Side-chain swaps in a nanobody against a Thioclava dalianensis PhoU domain-containing protein

The starting design is a nanobody (VHH) modelled against a helical surface of the target, a PhoU domain-containing protein from Thioclava dalianensis. All structures and outcomes here are computed predictions, untested by experiment.

Target: MVLYAELGERGAERVISLAMEDLAETLVGIETAAACGDRAQLTERLSHMEDLADQVGLTSMVVVARDLLNCIASGDGTAQAAVLARLMRVADRSLTEVWDLGDLRL

Starting design: QVQLVESGGGSVQAGGSLRLSCAASGRTSDVNVMAWFRQAPGKERENVAVIILKFGGTYYAESVKGRFTISRDNAKNTVYLQMNSLKPEDTAVYYCAASSRLFAGLLAPENYDYWGQGTQVTVSS

Folding the sequences together gives this model.
Amino acid sequence: MVLYAELGERGAERVISLAMEDLAETLVGIETAAACGDRAQLTERLSHMEDLADQVGLTSMVVVARDLLNCIASGDGTAQAAVLARLMRVADRSLTEVWDLGDLRL
Amino acid sequence: QVQLVESGGGSVQAGGSLRLSCAASGRTSDVNVMAWFRQAPGKERENVAVIILKFGGTYYAESVKGRFTISRDNAKNTVYLQMNSLKPEDTAVYYCAASSRLFAGLLAPENYDYWGQGTQVTVSS
């Protein structure tokens, strides 16, 4: 709602739509980086996702992204795998909710 | 209750091109993602390309980037895979997949609800 107050209804809807596209792309990048073992790319994409999710108020995604970044920093591979799986579930739920709200407006 | 029908498979020499089609029918209004997967003999099914219908993003496996293009015809709920510069390593059964509620975990085949029967692509040397 902070975004809505700053930009108005139509501005907020456009920013949210662009943010969701960027989030979806970033999530694929996270999946790819994790599968390839590319730790630098994984960290970069998680930091981007955390920032973007925070900007649009997807608080659950922010929390899990931070948890995963902490797992990576600590080198705990078992925790990393578990938190990555949780991130995908939380992200899917969060984006579904935004999609459902937009779908209802149409 | 979405049905997917692939077409366009066949045999081609290395360096050639093929265009696969996937026509979606049934309750397609809620489908937000469609993807192509492939499975070569003795290998696991792997993602080739993804298109996010609501947001418009496309994604490609590294092995096909620059050679394959996924696209759509929204009026007909049809997704295409244009495959150029084909290599023998591209030989596989290609599957179209779709989900009405999938927004993350897009590379994992177990997350897709609907699957076509598959179409064979054979690339000879």

Residues are numbered sequentially along each chain, without an antibody numbering scheme. In the binder's CDR3 loop, Phe103 lies against target Leu95, Thr96 and Trp99, and Ala104 against Met88, Ala91 and Asp92. Both hydrogen-bond through the backbone to target Asp92, as binder Leu106 and Leu107 do to Glu31. In CDR2, Phe55 meets target Met20 and Glu21, and Tyr59 meets Glu25 and Val28. Binder Asn32 and Lys54 touch target Trp99. Each design is made from, and compared with, the best so far, called the parent sequence.

1. Val33Ala + Leu102Asn increases predicted binding. In CDR3, Leu102 only grazes target Asp92, whereas Asn102 forms a backbone hydrogen bond to it and also bonds to Thr96. Binder Arg101 gains contact with Asp92, while Phe55 loses target Met20 and Leu106 loses target Val28. A small amide plausibly suits this polar patch better than leucine, although the CDR1 swap at 33, which makes no steady contact, may contribute. This design becomes the parent sequence.

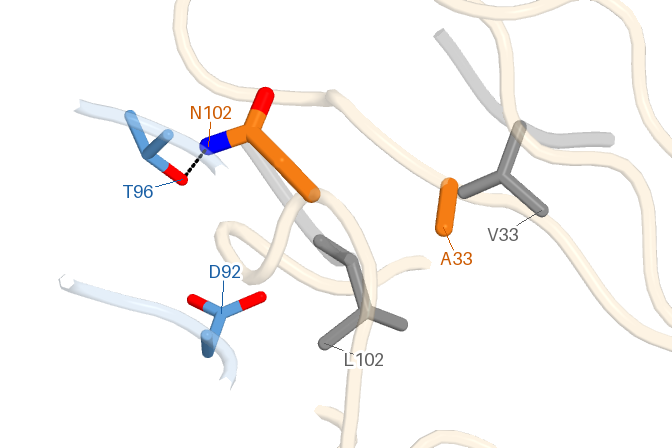
Leu102Asn and Val33Ala with target Asp92 and Thr96, showing old side chains in gray, new ones in orange and target residues in blue. Throughout, dashed lines are the polar contacts of just the one model drawn; the description keeps to bonds found in a majority of the models.

2. Phe55Asn + Phe103Ser is predicted to be strongly unfavorable. In the parent sequence, Phe55 rests on target Glu21, Ala24 and Trp99, and Phe103 on Met20, Leu95, Thr96 and Trp99. The variant cannot be placed reliably, perhaps because small polar groups cannot cover this largely nonpolar surface.

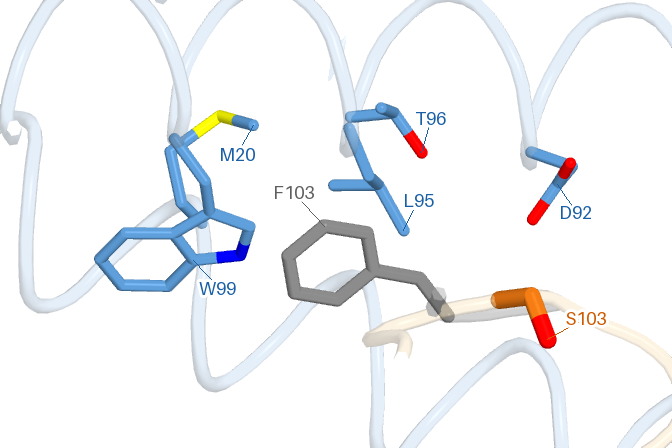
Phe103Ser with target Met20, Leu95, Thr96 and Trp99.

3. The Asn102Asp + Ala104Val variant is modelled as a severely impaired binder. Its position on the target is uncertain. Asp102 would bring a negative charge close to target Asp92, and branched Val104 may crowd the space that alanine occupies against target Met88 and Ala91.

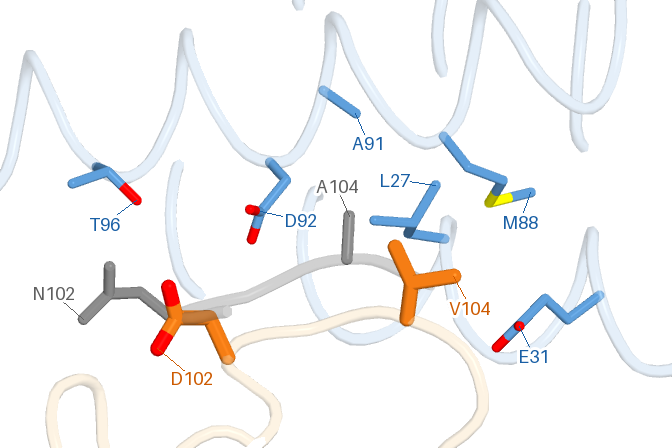
Ala104Val and Asn102Asp with target Met88, Ala91, Asp92 and Thr96.

4. Under Arg101Ser + Leu107Pro, predicted affinity goes down sharply. No dependable binding mode emerges. Serine removes a positive charge beside target Asp92, while proline lacks an amide hydrogen and could disrupt the backbone bond between binder position 107 and target Glu31.

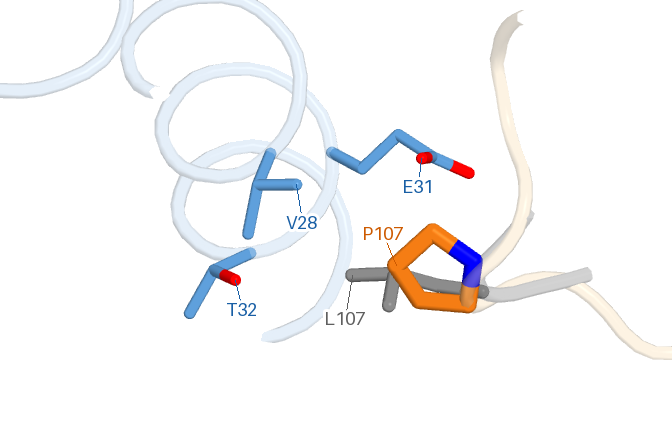
Leu107Pro, overlaid on the parent sequence's pose, with target Val28, Glu31 and Thr32.

5. If Arg101Ser + Ala104Leu is introduced, the expected result is a large impairment. The complex is too uncertain to show new contacts. Arginine is again lost beside target Asp92, and leucine may be too bulky for the site at target Met88 and Ala91.

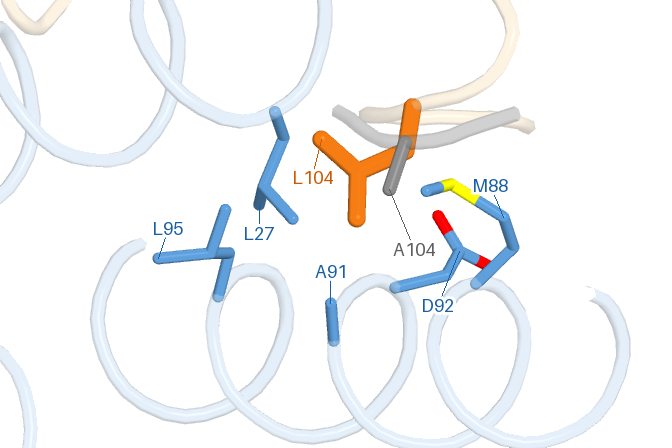
Ala104Leu with target Leu27, Met88, Ala91 and Asp92.

6. With Phe103Trp + Gly105Ser present, the binder's predicted hold loosens greatly. The variant has no reliable placement. Tryptophan keeps an aromatic ring but may overfill the site by target Leu95 and Trp99. Binder Gly105 only brushes target Glu31 and Met88, so its value may lie in the loop shape that glycine permits.

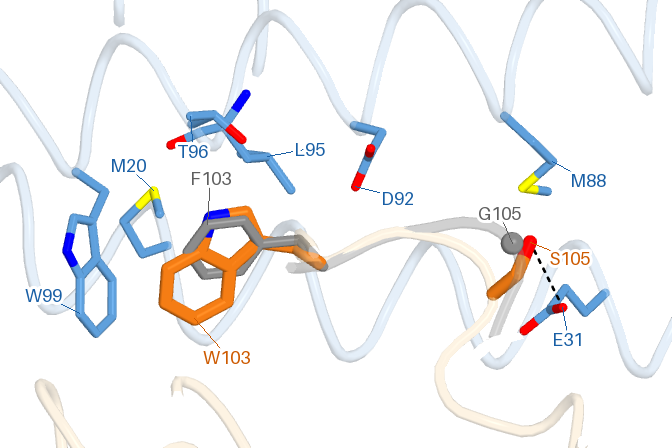
Phe103Trp and Gly105Ser with target Glu31, Met88, Leu95 and Trp99.

7. Arg101Ser + Phe103Val brings a large decrease in computed binding. The new interface is unresolved. Both swaps shorten contacting side chains, probably giving up charge attraction to target Asp92 and coverage of Met20 and Trp99 together.

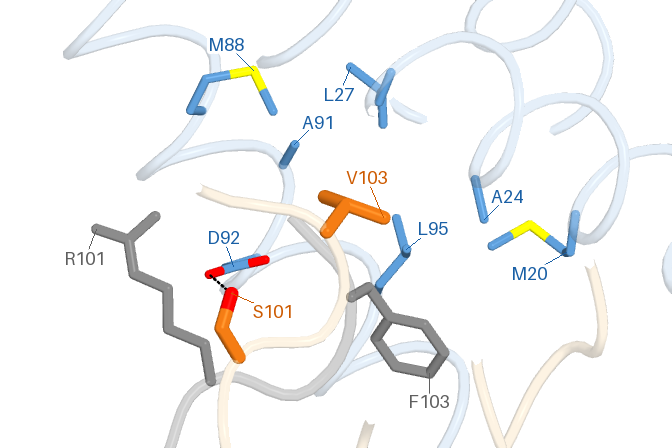
Phe103Val and Arg101Ser with target Met20, Asp92 and Leu95.

8. Phe103Arg + Leu106His is highly unfavorable in the prediction. No trustworthy pose results. Arginine would put a charge among target Met20, Leu95 and Trp99. Binder Leu106 bonds to target Glu31 through the backbone, so any harm from histidine may be indirect.

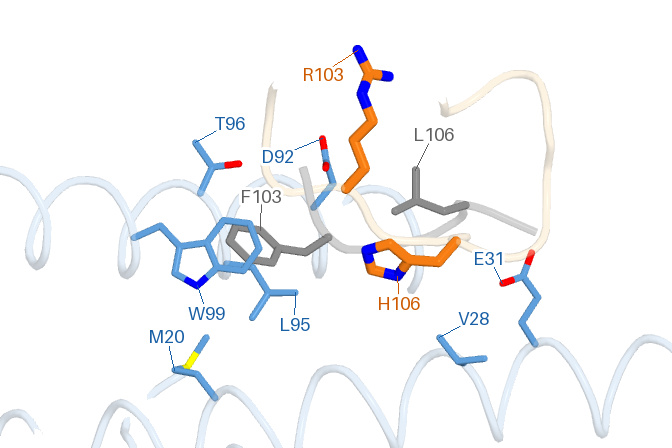
Phe103Arg and Leu106His with target Met20, Glu31, Leu95 and Trp99.

9. The Tyr59Ser + Arg101Met variant is predicted to be a much poorer binder. Yet Ser59 still touches target Val28, Met101 still touches Asp92, and binder Leu107 gains target Thr32. These contacts do not explain the decline, though the lost aromatic ring or positive charge may matter.

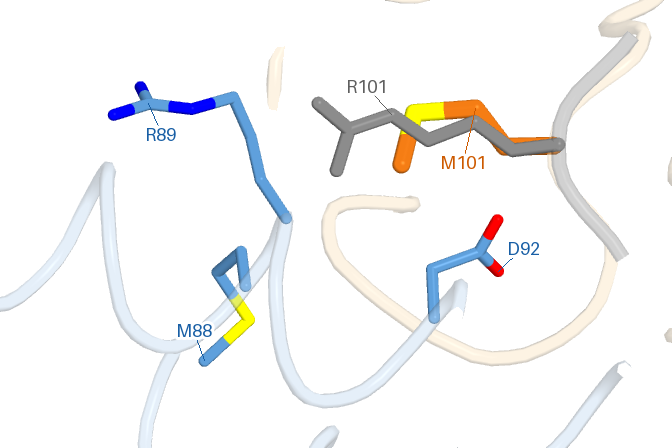
Arg101Met with target Met88, Arg89 and Asp92.

10. Under Asn102Ser + Phe103Val, modelled affinity goes down. Ser102 loses the hydrogen bonds to target Asp92 and Thr96. Val103 keeps its backbone bond and touches Asp92 and Leu95, but no longer reaches Met20, Thr96 or Trp99. Binder Arg101 and Ala104 also lose contacts, and gains at binder Ile52, Phe55 and Tyr59 apparently do not compensate. The drop is smaller than in design 7, which shares Val103, suggesting that Arg101Ser adds to the damage there.

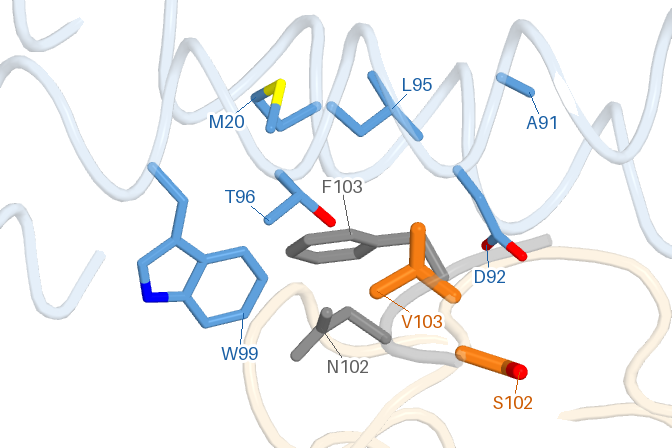
Phe103Val and Asn102Ser with target Asp92, Leu95, Thr96 and Trp99.

11. Introducing Phe55Arg + Ala104Leu is expected to impair binding severely. The binder's position cannot be established. Arginine replaces the CDR2 ring lying against target Ala24 and Trp99, and nearby Glu21 seems to offer no rescue. Leucine at binder position 104 may again cause crowding.

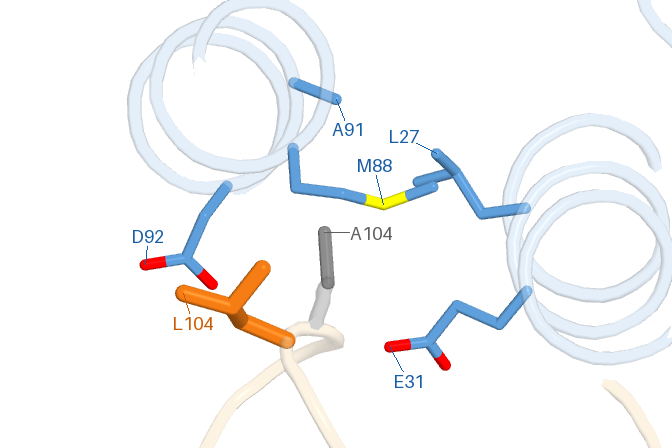
Ala104Leu with target Leu27, Glu31, Met88 and Ala91.

12. With Lys54Leu + Gly105His, the modelled hold becomes far looser. No credible interface is found. Leucine may not reproduce the way lysine's long chain lies against target Trp99, and histidine adds a ring where the loop passes close to target Glu31 and Met88.

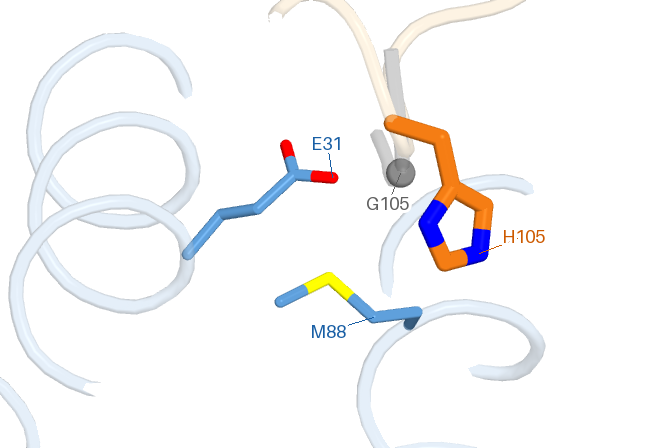
Gly105His with target Glu31 and Met88.

13. Asn102Tyr + Phe103Trp decreases predicted binding steeply. The variant's pose is uncertain. Tyrosine removes the amide that bonds to target Thr96, and adjacent large rings may keep the binder's backbone from approaching target Asp92.

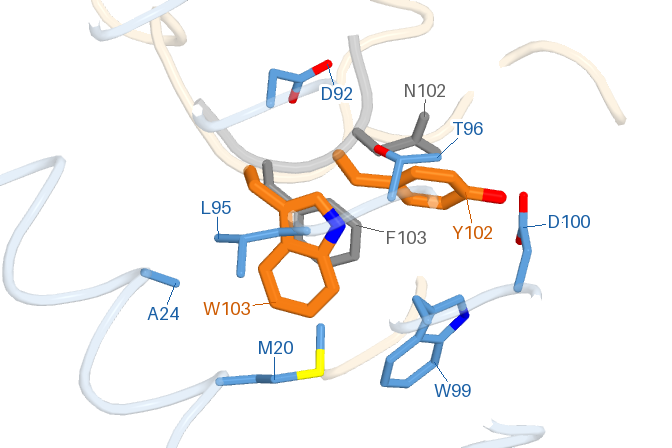
Phe103Trp and Asn102Tyr with target Asp92, Thr96, Trp99 and Asp100.

14. Asn102Leu + Leu106Asn is computed to be very unfavorable. Restoring Leu102 removes the polar partner of target Thr96, and the binder can no longer be placed with confidence. The starting design forms an interface with Leu102, so Asn106 probably contributes, perhaps by unsettling the loop near target Glu31.

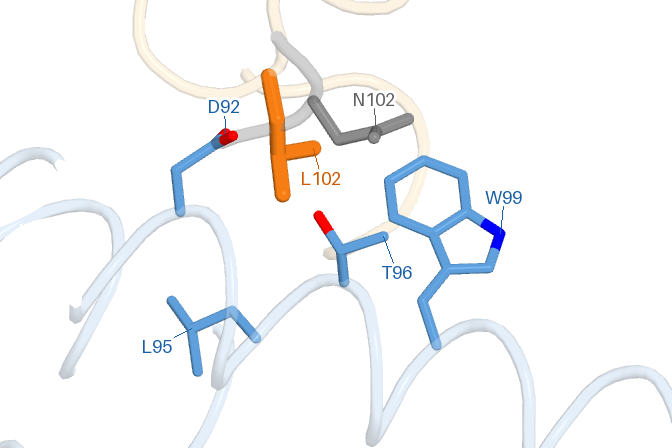
Asn102Leu with target Asp92, Leu95, Thr96 and Trp99.

15. The Ile52Arg + Glu110Met variant is predicted to be a greatly improved binder. In CDR2, Ile52 has no steady contact and Arg52 only skims target Ala24 and Val28. CDR3 position 110 has no steady contact before or after. The gains lie elsewhere: binder Phe55 regains target Met20, Ala104 reaches Leu27, and Gly105 forms a backbone hydrogen bond to Glu31. The swaps may reposition the loops, and both make the binder more positive, which could suit this acidic site. Neither can be credited alone, and both enter the parent sequence.

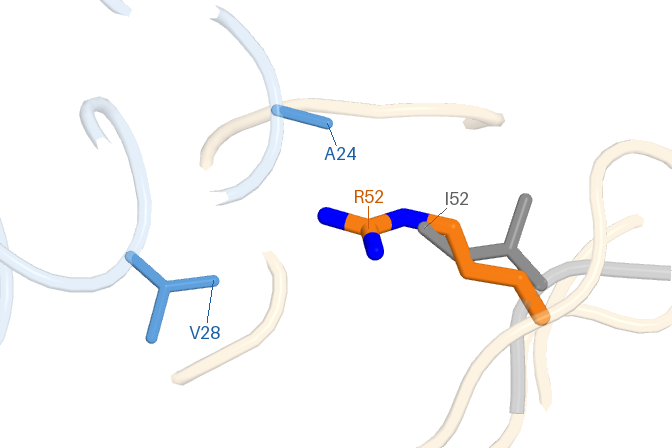
Ile52Arg with target Ala24 and Val28.

16. Under Arg101Phe + Gly105Ser, expected affinity falls a long way. In the new parent sequence, Arg101 lies against target Arg89 and Asp92, and Gly105 bonds to Glu31. The variant lacks a reliable pose. Phenylalanine probably suits the charged patch poorly, and serine may distort the loop.

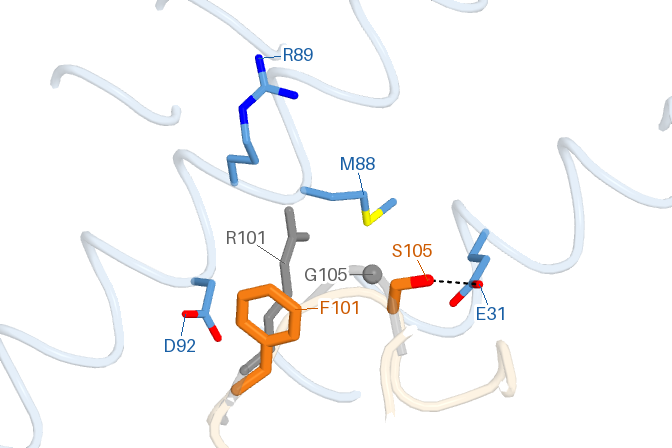
Arg101Phe and Gly105Ser with target Glu31, Met88, Arg89 and Asp92.

The best overall is design 15, carrying Val33Ala + Ile52Arg + Leu102Asn + Glu110Met. It has a confidently modelled interface and is predicted to bind far better than the starting design.

Final design: QVQLVESGGGSVQAGGSLRLSCAASGRTSDVNAMAWFRQAPGKERENVAVIRLKFGGTYYAESVKGRFTISRDNAKNTVYLQMNSLKPEDTAVYYCAASSRNFAGLLAPMNYDYWGQGTQVTVSS

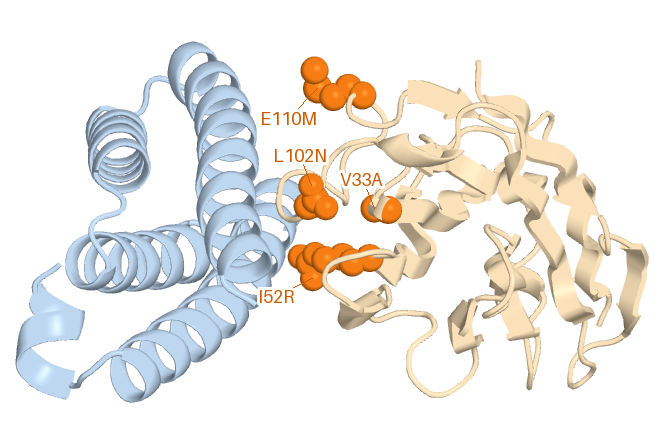
The whole final complex, with the target pale blue, the binder pale orange and side chains that differ from the start as orange spheres.

Against this target, the predictions favor a CDR3 that makes backbone hydrogen bonds to target Asp92 from positions 102 to 104, and to Glu31 from 105 to 107. The preferred binder side chains are a positive arginine at 101, a neutral amide at 102, phenylalanine at 103 for the Met20, Leu95 and Trp99 patch, a small alanine at 104, glycine at 105 and leucines at 106 and 107. Binder Lys54, Phe55 and Tyr59 add packing from CDR2, and Arg52 with Met110 is favored despite little direct contact.

The predictions disfavor added bulk at 104 or 105, resizing or charging the residue at 103, and losing Arg101, Asn102 or the CDR2 aromatic rings. Because every swap is tested in a pair, these single-position preferences remain inferences.